Nanobody substitutions against an archaeal RidA family protein

The target, a RidA family protein from Archaea: MKKEAVKTGPAPLGLPFSPAVRFGELLFVSGQGPIDKSGKVILGDITTQTKATLENLKRILEAAGSNMDCVLQTTVYLRDLAEYSGMNEAYSSFFHDPKPARTTVQAGNLLFGMKVEVQGIAYVPEKQKQ

The starting nanobody: QVQLVESGGGMVQPGGSLRLSCAASGFVFEDFFMSWVRRAPGKGPEWVSTIYGGFNLINYADSVKGRFTISRDNAKNTLYLQMNSLKPEDTALYYCAAELMAYGFTHWGQGTQVTVSS

A model of the two together, with the target as the first chain:
Amino acid sequence: MKKEAVKTGPAPLGLPFSPAVRFGELLFVSGQGPIDKSGKVILGDITTQTKATLENLKRILEAAGSNMDCVLQTTVYLRDLAEYSGMNEAYSSFFHDPKPARTTVQAGNLLFGMKVEVQGIAYVPEKQKQ
Amino acid sequence: QVQLVESGGGMVQPGGSLRLSCAASGFVFEDFFMSWVRRAPGKGPEWVSTIYGGFNLINYADSVKGRFTISRDNAKNTLYLQMNSLKPEDTALYYCAAELMAYGFTHWGQGTQVTVSS
Repeated sequence: MKKEAVKTGPAPLGLPFSPAVRFGELLFVSGQGPIDKSGKVILGDITTQTKATLENLKRILEAAGSNMDCVLQTTVYLRDLAEYSGMNEAYSSFFHDPKPARTTVQAGNLLFGMKVEVQGIAYVPEKQKQ
Repeated sequence: QVQLVESGGGMVQPGGSLRLSCAASGFVFEDFFMSWVRRAPGKGPEWVSTIYGGFNLINYADSVKGRFTISRDNAKNTLYLQMNSLKPEDTALYYCAAELMAYGFTHWGQGTQVTVSS
């Protein structure tokens, strides 16, 4: 059994990391940030950035044959823990019960001035697994 | 709106040189990983080279090392590929690609044709 990178485009681009890596049923997703469809960092408050970040997580999961209901664990990095409540407000609408395990920590800084970044671990459901 | 427009392709004899350009707009150019990818007749896409200044990242596919040089001019929002010692095997449609980290938002140009023949 070997790990495989998830394809998110027509060709690999020689980056030093993968958008996600699959190993068996498990899926490890690189940290996602508040990036819009044009590839620009979304300026805005923590609620806006958290929604955009989780929509991006959802998009990568779906490209891999997974979905938000298959998320087992999230790690939430906040630039400022004072924004924890605003993050939770946006975050809570993205997951059904049972909710993923979660760690939330303050980062010293985040790339591109982002307020939030979210890493995920998920599983890939089997078509006939009943 | 993100745009990537390649230019500089054309016909050249084996051993010749070409310089490709990719003009970029609609995003913060210096934050993106910039790549060249080519598609030869009858083949799938082949990664050629990637550049990102923040991590001292300049990488080449083995097939082009020593012959091709990638560069970027952040003031002009332009990516370059200097191609020397061209071979018939380098004949392909050359695409510019841009991605902010590995977030899966890859932008592609329409490509510029390079043809190496006698």

The site consists mostly of target loops, spanning Thr8 to Pro19, Ser30 to Val41 and Leu111 to Met114, with Asn56, Arg59 and Ile60 supplied by a helix. The binder's framework and CDR residues gather around target Leu13, while its CDR3 reaches across to the helix. Numbering runs sequentially along each chain and follows no antibody scheme.

All structures and effects on binding here are computed predictions, with none measured. Each step modifies the running best and is compared with it.

Consider binder Phe33 to Tyr in CDR1 with Thr50 to Ile in CDR2. Does the pair raise, lower or preserve binding?

Prediction: It raises it, and both substitutions enter the running best. Tyr33 keeps the ring's contacts with target Leu15, Pro16 and Phe17. Ile50 trades a hydrogen bond to the target's Leu13 backbone for packing against Gly14 and Leu15. A nonpolar side chain may suit this greasy loop, but either substitution could account for the gain.

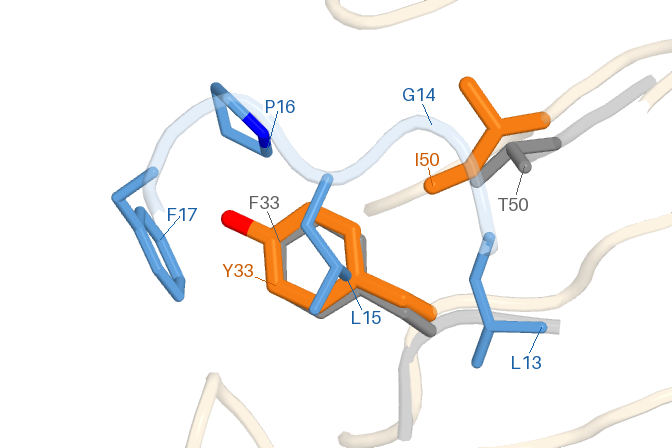
Phe33 to Tyr and Thr50 to Ile beside target Leu13 to Phe17, with old side chains gray, new ones orange and target residues blue. Throughout, dashed lines are the polar contacts of just the one model drawn; only those that persist from model to model count as bonds in the text.

Is Asp31 to Asn, in CDR1, predicted to strengthen or weaken binding?

Prediction: It strengthens it greatly and is carried forward. Asn31 still touches target Phe112 and adds a hydrogen bond to the backbone of target Gly39, probably because an amide can donate one where aspartate cannot. Nearby, binder Val28 gains a backbone bond with target Ser38, although CDR3 loses some nonpolar contact.

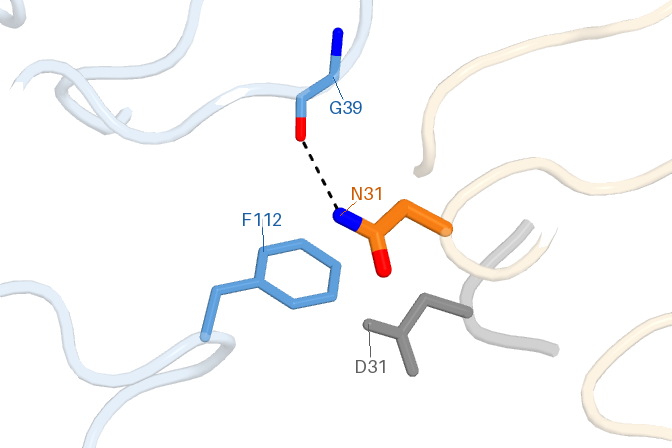
Asp31 to Asn with target Gly39 and Phe112.

Would you expect Phe32 to Tyr in CDR1, with Gly104 to Asn in CDR3, to help the binder engage?

Prediction: No, they should hinder it severely. Tyr32 bonds to the target's Lys37 backbone but leaves Gly39. Asn104 presses against target Thr8 and Ile60, which glycine only grazes, and binder Glu99 loses its hydrogen bond to that threonine. Crowding at 104 is plausible, though this step cannot separate the two substitutions.

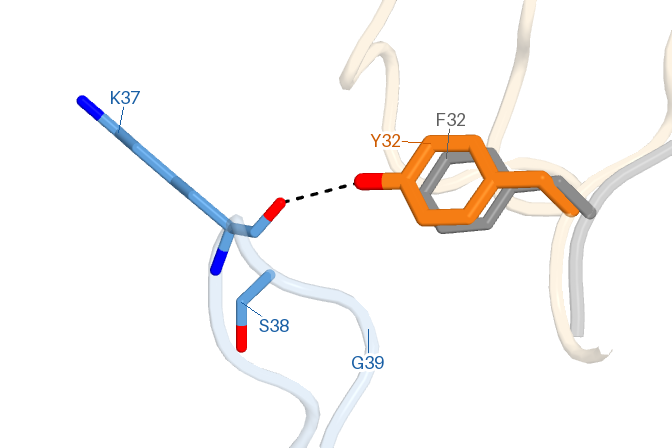
Phe32 to Tyr with target Lys37, Ser38 and Gly39.

Consider Phe105 to Asp in CDR3. Does it raise, lower or preserve binding?

Prediction: It lowers it sharply. The phenyl ring lies across target Asp36, Lys37, Asn56 and Arg59, whereas aspartate makes only a salt bridge with Lys37. Binder Tyr103 also loses its backbone hydrogen bond to target Arg59. The charge pair apparently cannot replace a ring that spans loop and helix.

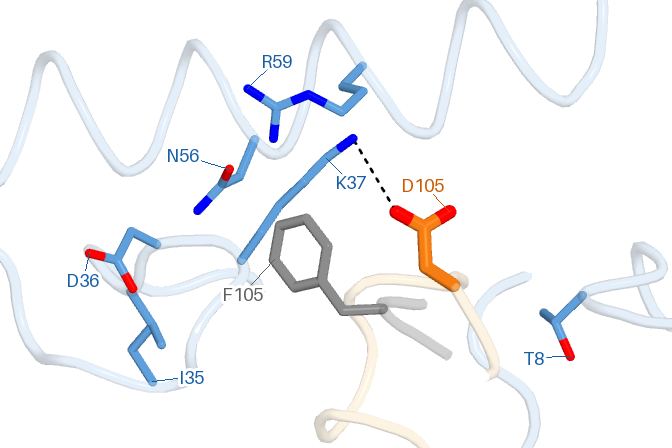
Phe105 to Asp among target residues including Asp36, Lys37, Asn56 and Arg59.

Is Leu100 to Pro, in CDR3, predicted to strengthen or weaken binding?

Prediction: It weakens it greatly. Leucine rests against target Ile35 and Gly39, while proline meets Phe112 instead. Binder Val28 and Asn31 lose their hydrogen bonds to target Ser38 and Gly39, suggesting that leucine helps seat this target loop against CDR1.

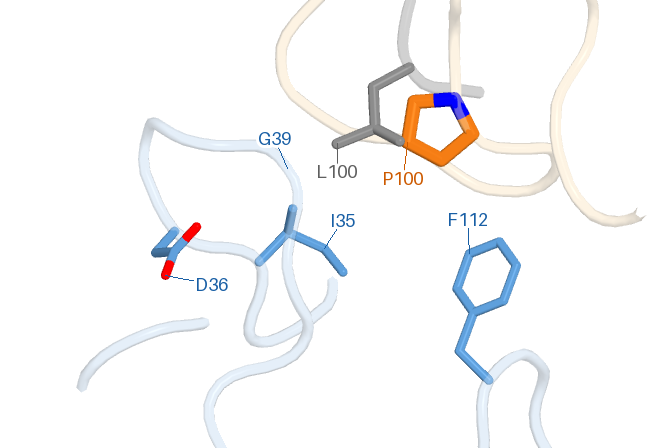
Leu100 to Pro with target Ile35, Asp36, Gly39 and Phe112.

Would you expect Leu100 to Trp to help the binder engage?

Prediction: No, it should be a major hindrance. Tryptophan retains target Ile35 and Gly39 and also reaches Phe112, yet the hydrogen bonds from binder Asn31 to target Gly39 and binder Glu99 to target Thr8 disappear. The bulky ring seems to gain contact at its neighbours' expense.

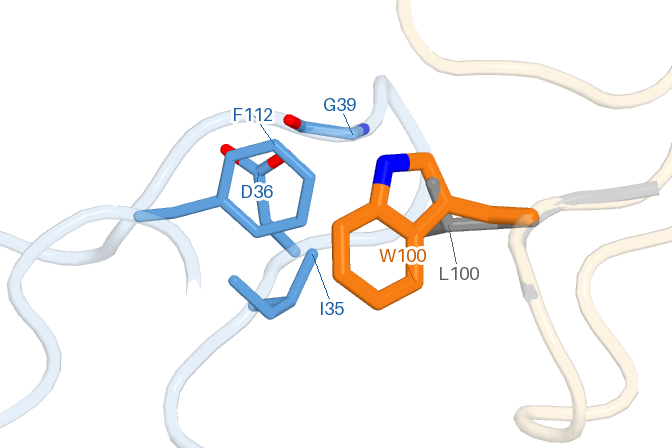
Leu100 to Trp with target Ile35, Asp36, Gly39 and Phe112.

Consider Leu100 to Tyr. Does binding rise, fall or hold?

Prediction: It falls steeply, so leucine stays. Tyrosine touches the same target residues as tryptophan, and binder Asn31 again loses its bond to target Gly39. All three replacements share that loss, which suggests that leucine's size and shape let the neighbouring bond form.

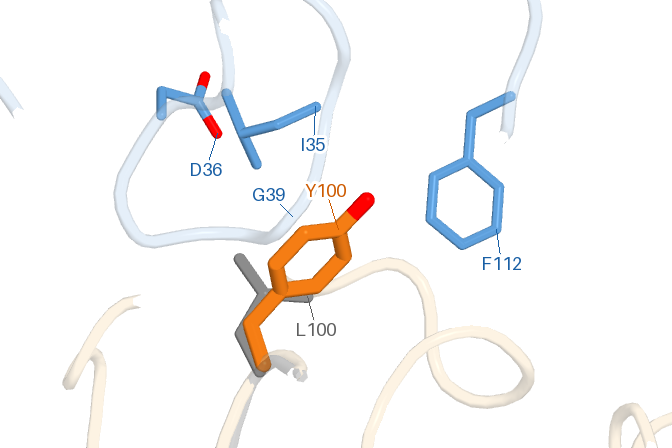
Leu100 to Tyr with target Ile35, Asp36, Gly39 and Phe112.

Is Asn31 to Arg in CDR1, combined with Ile50 to Thr and Leu57 to Tyr in CDR2, predicted to strengthen or weaken binding?

Prediction: It strengthens it, and all three join the running best. Arg31 preserves the hydrogen bond to target Gly39 and the contact with Phe112. The restored Thr50 bonds to the target's Leu13 backbone again, and Tyr57 adds a bond to the target's Gly14 backbone while staying against Pro16. Hydroxyl groups appear to suit this loop's available backbone, although no single substitution can take the credit.

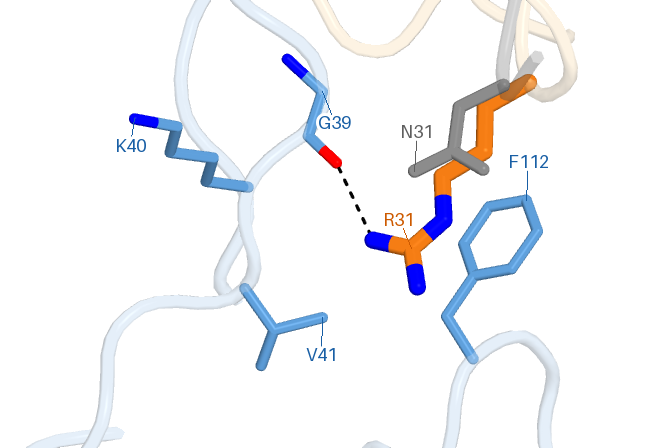
Asn31 to Arg with target Gly39, Lys40, Val41 and Phe112.

Would you expect Arg31 to Ile to help engagement?

Prediction: No, it should hinder it. Isoleucine touches target Gly39 and Phe112, but its hydrocarbon side chain cannot make arginine's hydrogen bond to the Gly39 backbone. That loss is the likely cost.

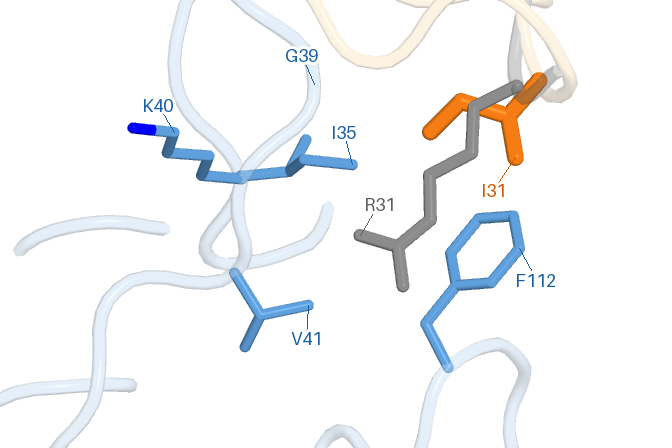
Arg31 to Ile near target Ile35, Gly39 and Phe112.

Consider Ala97 to Ile with Thr106 to His, both in CDR3. Do they raise, lower or preserve binding?

Prediction: They lower it. His106 keeps the bond to the target's Thr8 backbone and adds contact with Gly9. Ile97, like alanine, touches target Leu13, but binder Ser35 and Trp47 lose their hydrogen bonds to that leucine's backbone. Extra bulk at 97 may shift the leucine, though histidine could also contribute.

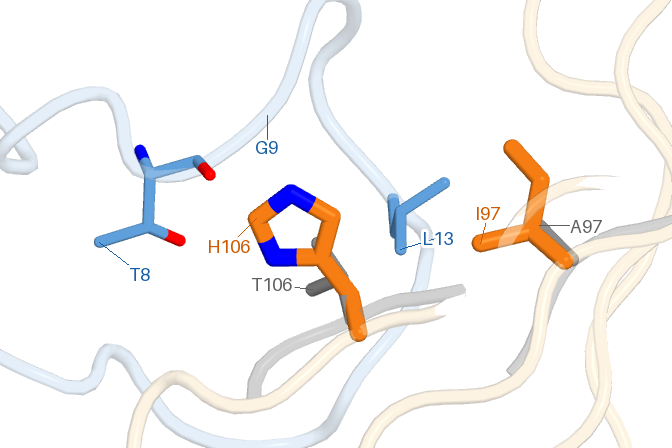
Ala97 to Ile and Thr106 to His with target Thr8, Gly9 and Leu13.

Is Ser35 to Trp in CDR1, with Ala102 to Val and Tyr103 to Gln in CDR3, predicted to strengthen or weaken binding?

Prediction: It weakens it greatly. In the running best, Ser35 bonds to target Leu13, Ala102 meets target Phe17 and Gln32, and Tyr103 lies against target Gln32, Ile35 and Met114. The variant cannot be placed reliably on the target, so there are no trustworthy new contacts to explain the result.

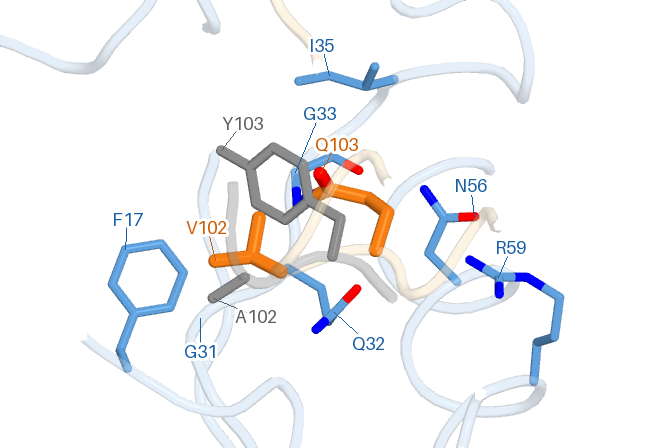
Ala102 to Val and Tyr103 to Gln, shown with target residues including Phe17, Gln32, Ile35 and Arg59.

Would you expect Gly104 to Glu to help the binder engage?

Prediction: No, it should hinder it badly. Glutamate fills space beside target Thr8, Pro19 and Ile60 that glycine leaves open, while binder Thr106 loses its hydrogen bond and packing with target Thr8. Together with the earlier asparagine variant, this suggests there is little room for a side chain here.

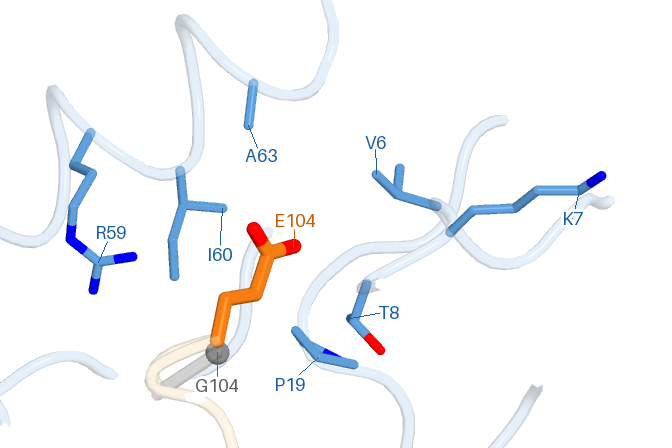
Gly104 to Glu near target Thr8, Pro19, Arg59 and Ile60.

Consider Arg31 to Leu. Does it raise, lower or preserve binding?

Prediction: It lowers it substantially. Like isoleucine, leucine touches target Gly39 and Phe112 without the hydrogen bond, again pointing to the value of a donor. Binder Phe32 also loses contact with target Gly39, which may help explain the larger drop.

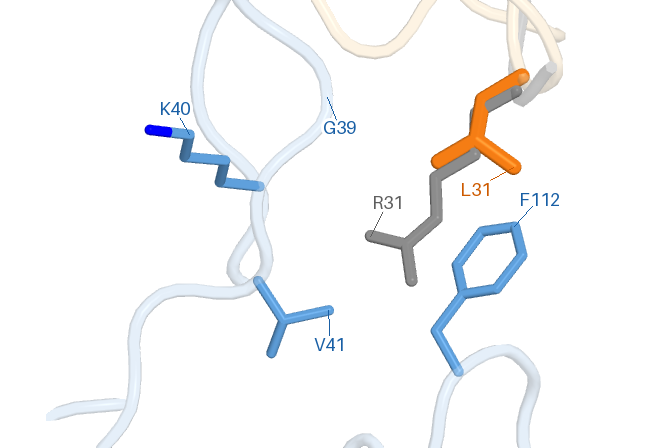
Arg31 to Leu with target Gly39, Lys40, Val41 and Phe112.

Are Glu99 to Tyr and Phe105 to His, together in CDR3, predicted to strengthen or weaken binding?

Prediction: They weaken it greatly. Glu99 touches target Leu15, and tyrosine extends to Thr8, Leu13, Phe17 and Pro19 as well, but binder Ser35 and Ala97 lose their packing against target Leu13. His105 keeps target Lys37 and Arg59 while giving up Asp36 and Asn56. Crowding near the leucine, the smaller and more polar ring at 105, or both could be responsible.

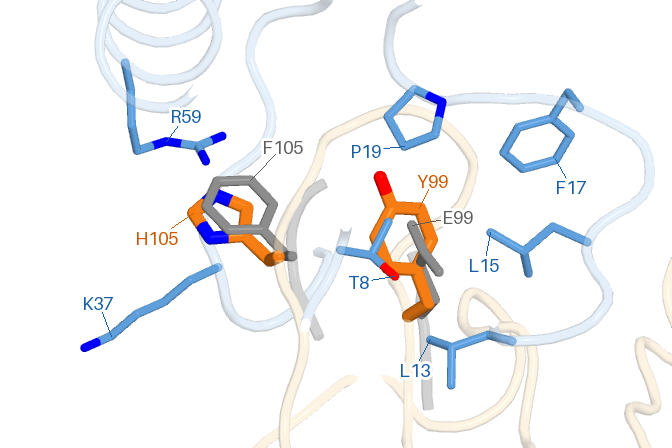
Glu99 to Tyr and Phe105 to His near target Leu13, Leu15, Phe17, Lys37 and Arg59.

Would you expect Val28 to Asp, Tyr57 to Leu and Ala102 to Ser, one in each CDR, to help engagement?

Prediction: No, they should hinder it. Asp28 keeps valine's contacts with target Ser38 and Gly39. Leu57 loses the bond to target Gly14 and has no stable contact left. Ser102 still touches target Phe17, but its backbone no longer bonds to target Gln32. The lost bonds are plausible causes, though their shares are unknown.

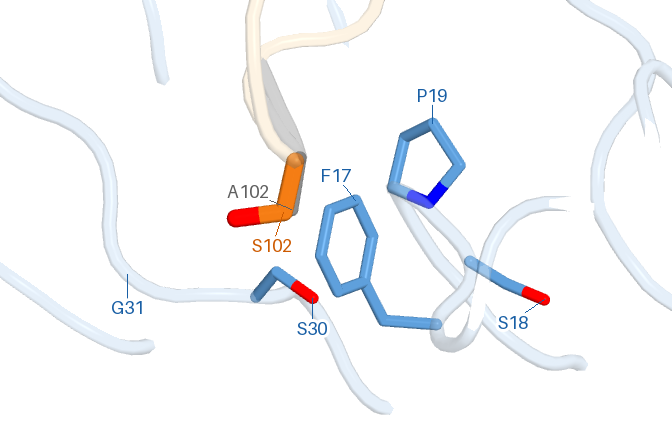
Ala102 to Ser with target Phe17, Ser18, Pro19, Ser30 and Gly31.

The overall best design comes from the eighth step. It differs from the start by Asp31 to Arg, Phe33 to Tyr and Leu57 to Tyr, and is predicted to bind far better, with a confidently modelled interface.

Its sequence: QVQLVESGGGMVQPGGSLRLSCAASGFVFERFYMSWVRRAPGKGPEWVSTIYGGFNYINYADSVKGRFTISRDNAKNTLYLQMNSLKPEDTALYYCAAELMAYGFTHWGQGTQVTVSS

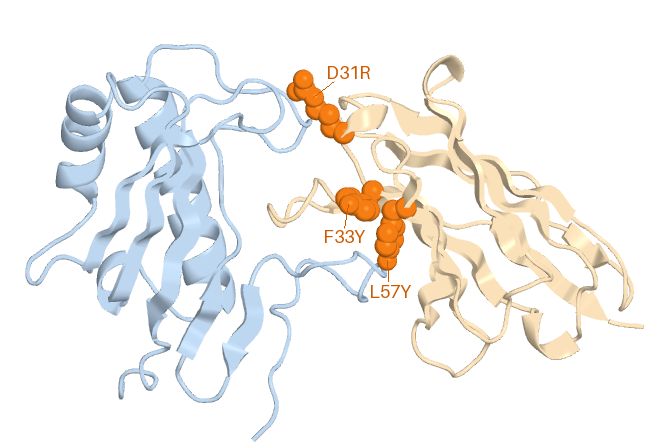
The final complex, with the target pale blue, the binder pale orange and side chains that differ from the start as orange spheres.

What does this target want from a binder? The predictions favor hydrogen bonds to its loop backbones, supported by well-fitted packing. The clearest case is binder position 31, where a donor such as Asn or Arg reaches target Gly39. Along target Leu13 to Phe17, the favored design combines hydrogen bonds from binder Ser35, Trp47, Thr50 and Tyr57 with an aromatic ring at 33 and a small Ala97, although none of these is tested alone.

In CDR3, the predictions favor leucine at 100, glycine at 104 and phenylalanine at 105, with Ala102 and Tyr103 retained on less direct evidence. They argue against aspartate or purely nonpolar side chains at 31, proline or large aromatics at 100, and acidic residues at 104 or 105. Added bulk is best avoided wherever its new contacts cost the existing hydrogen bonds to the target's backbone.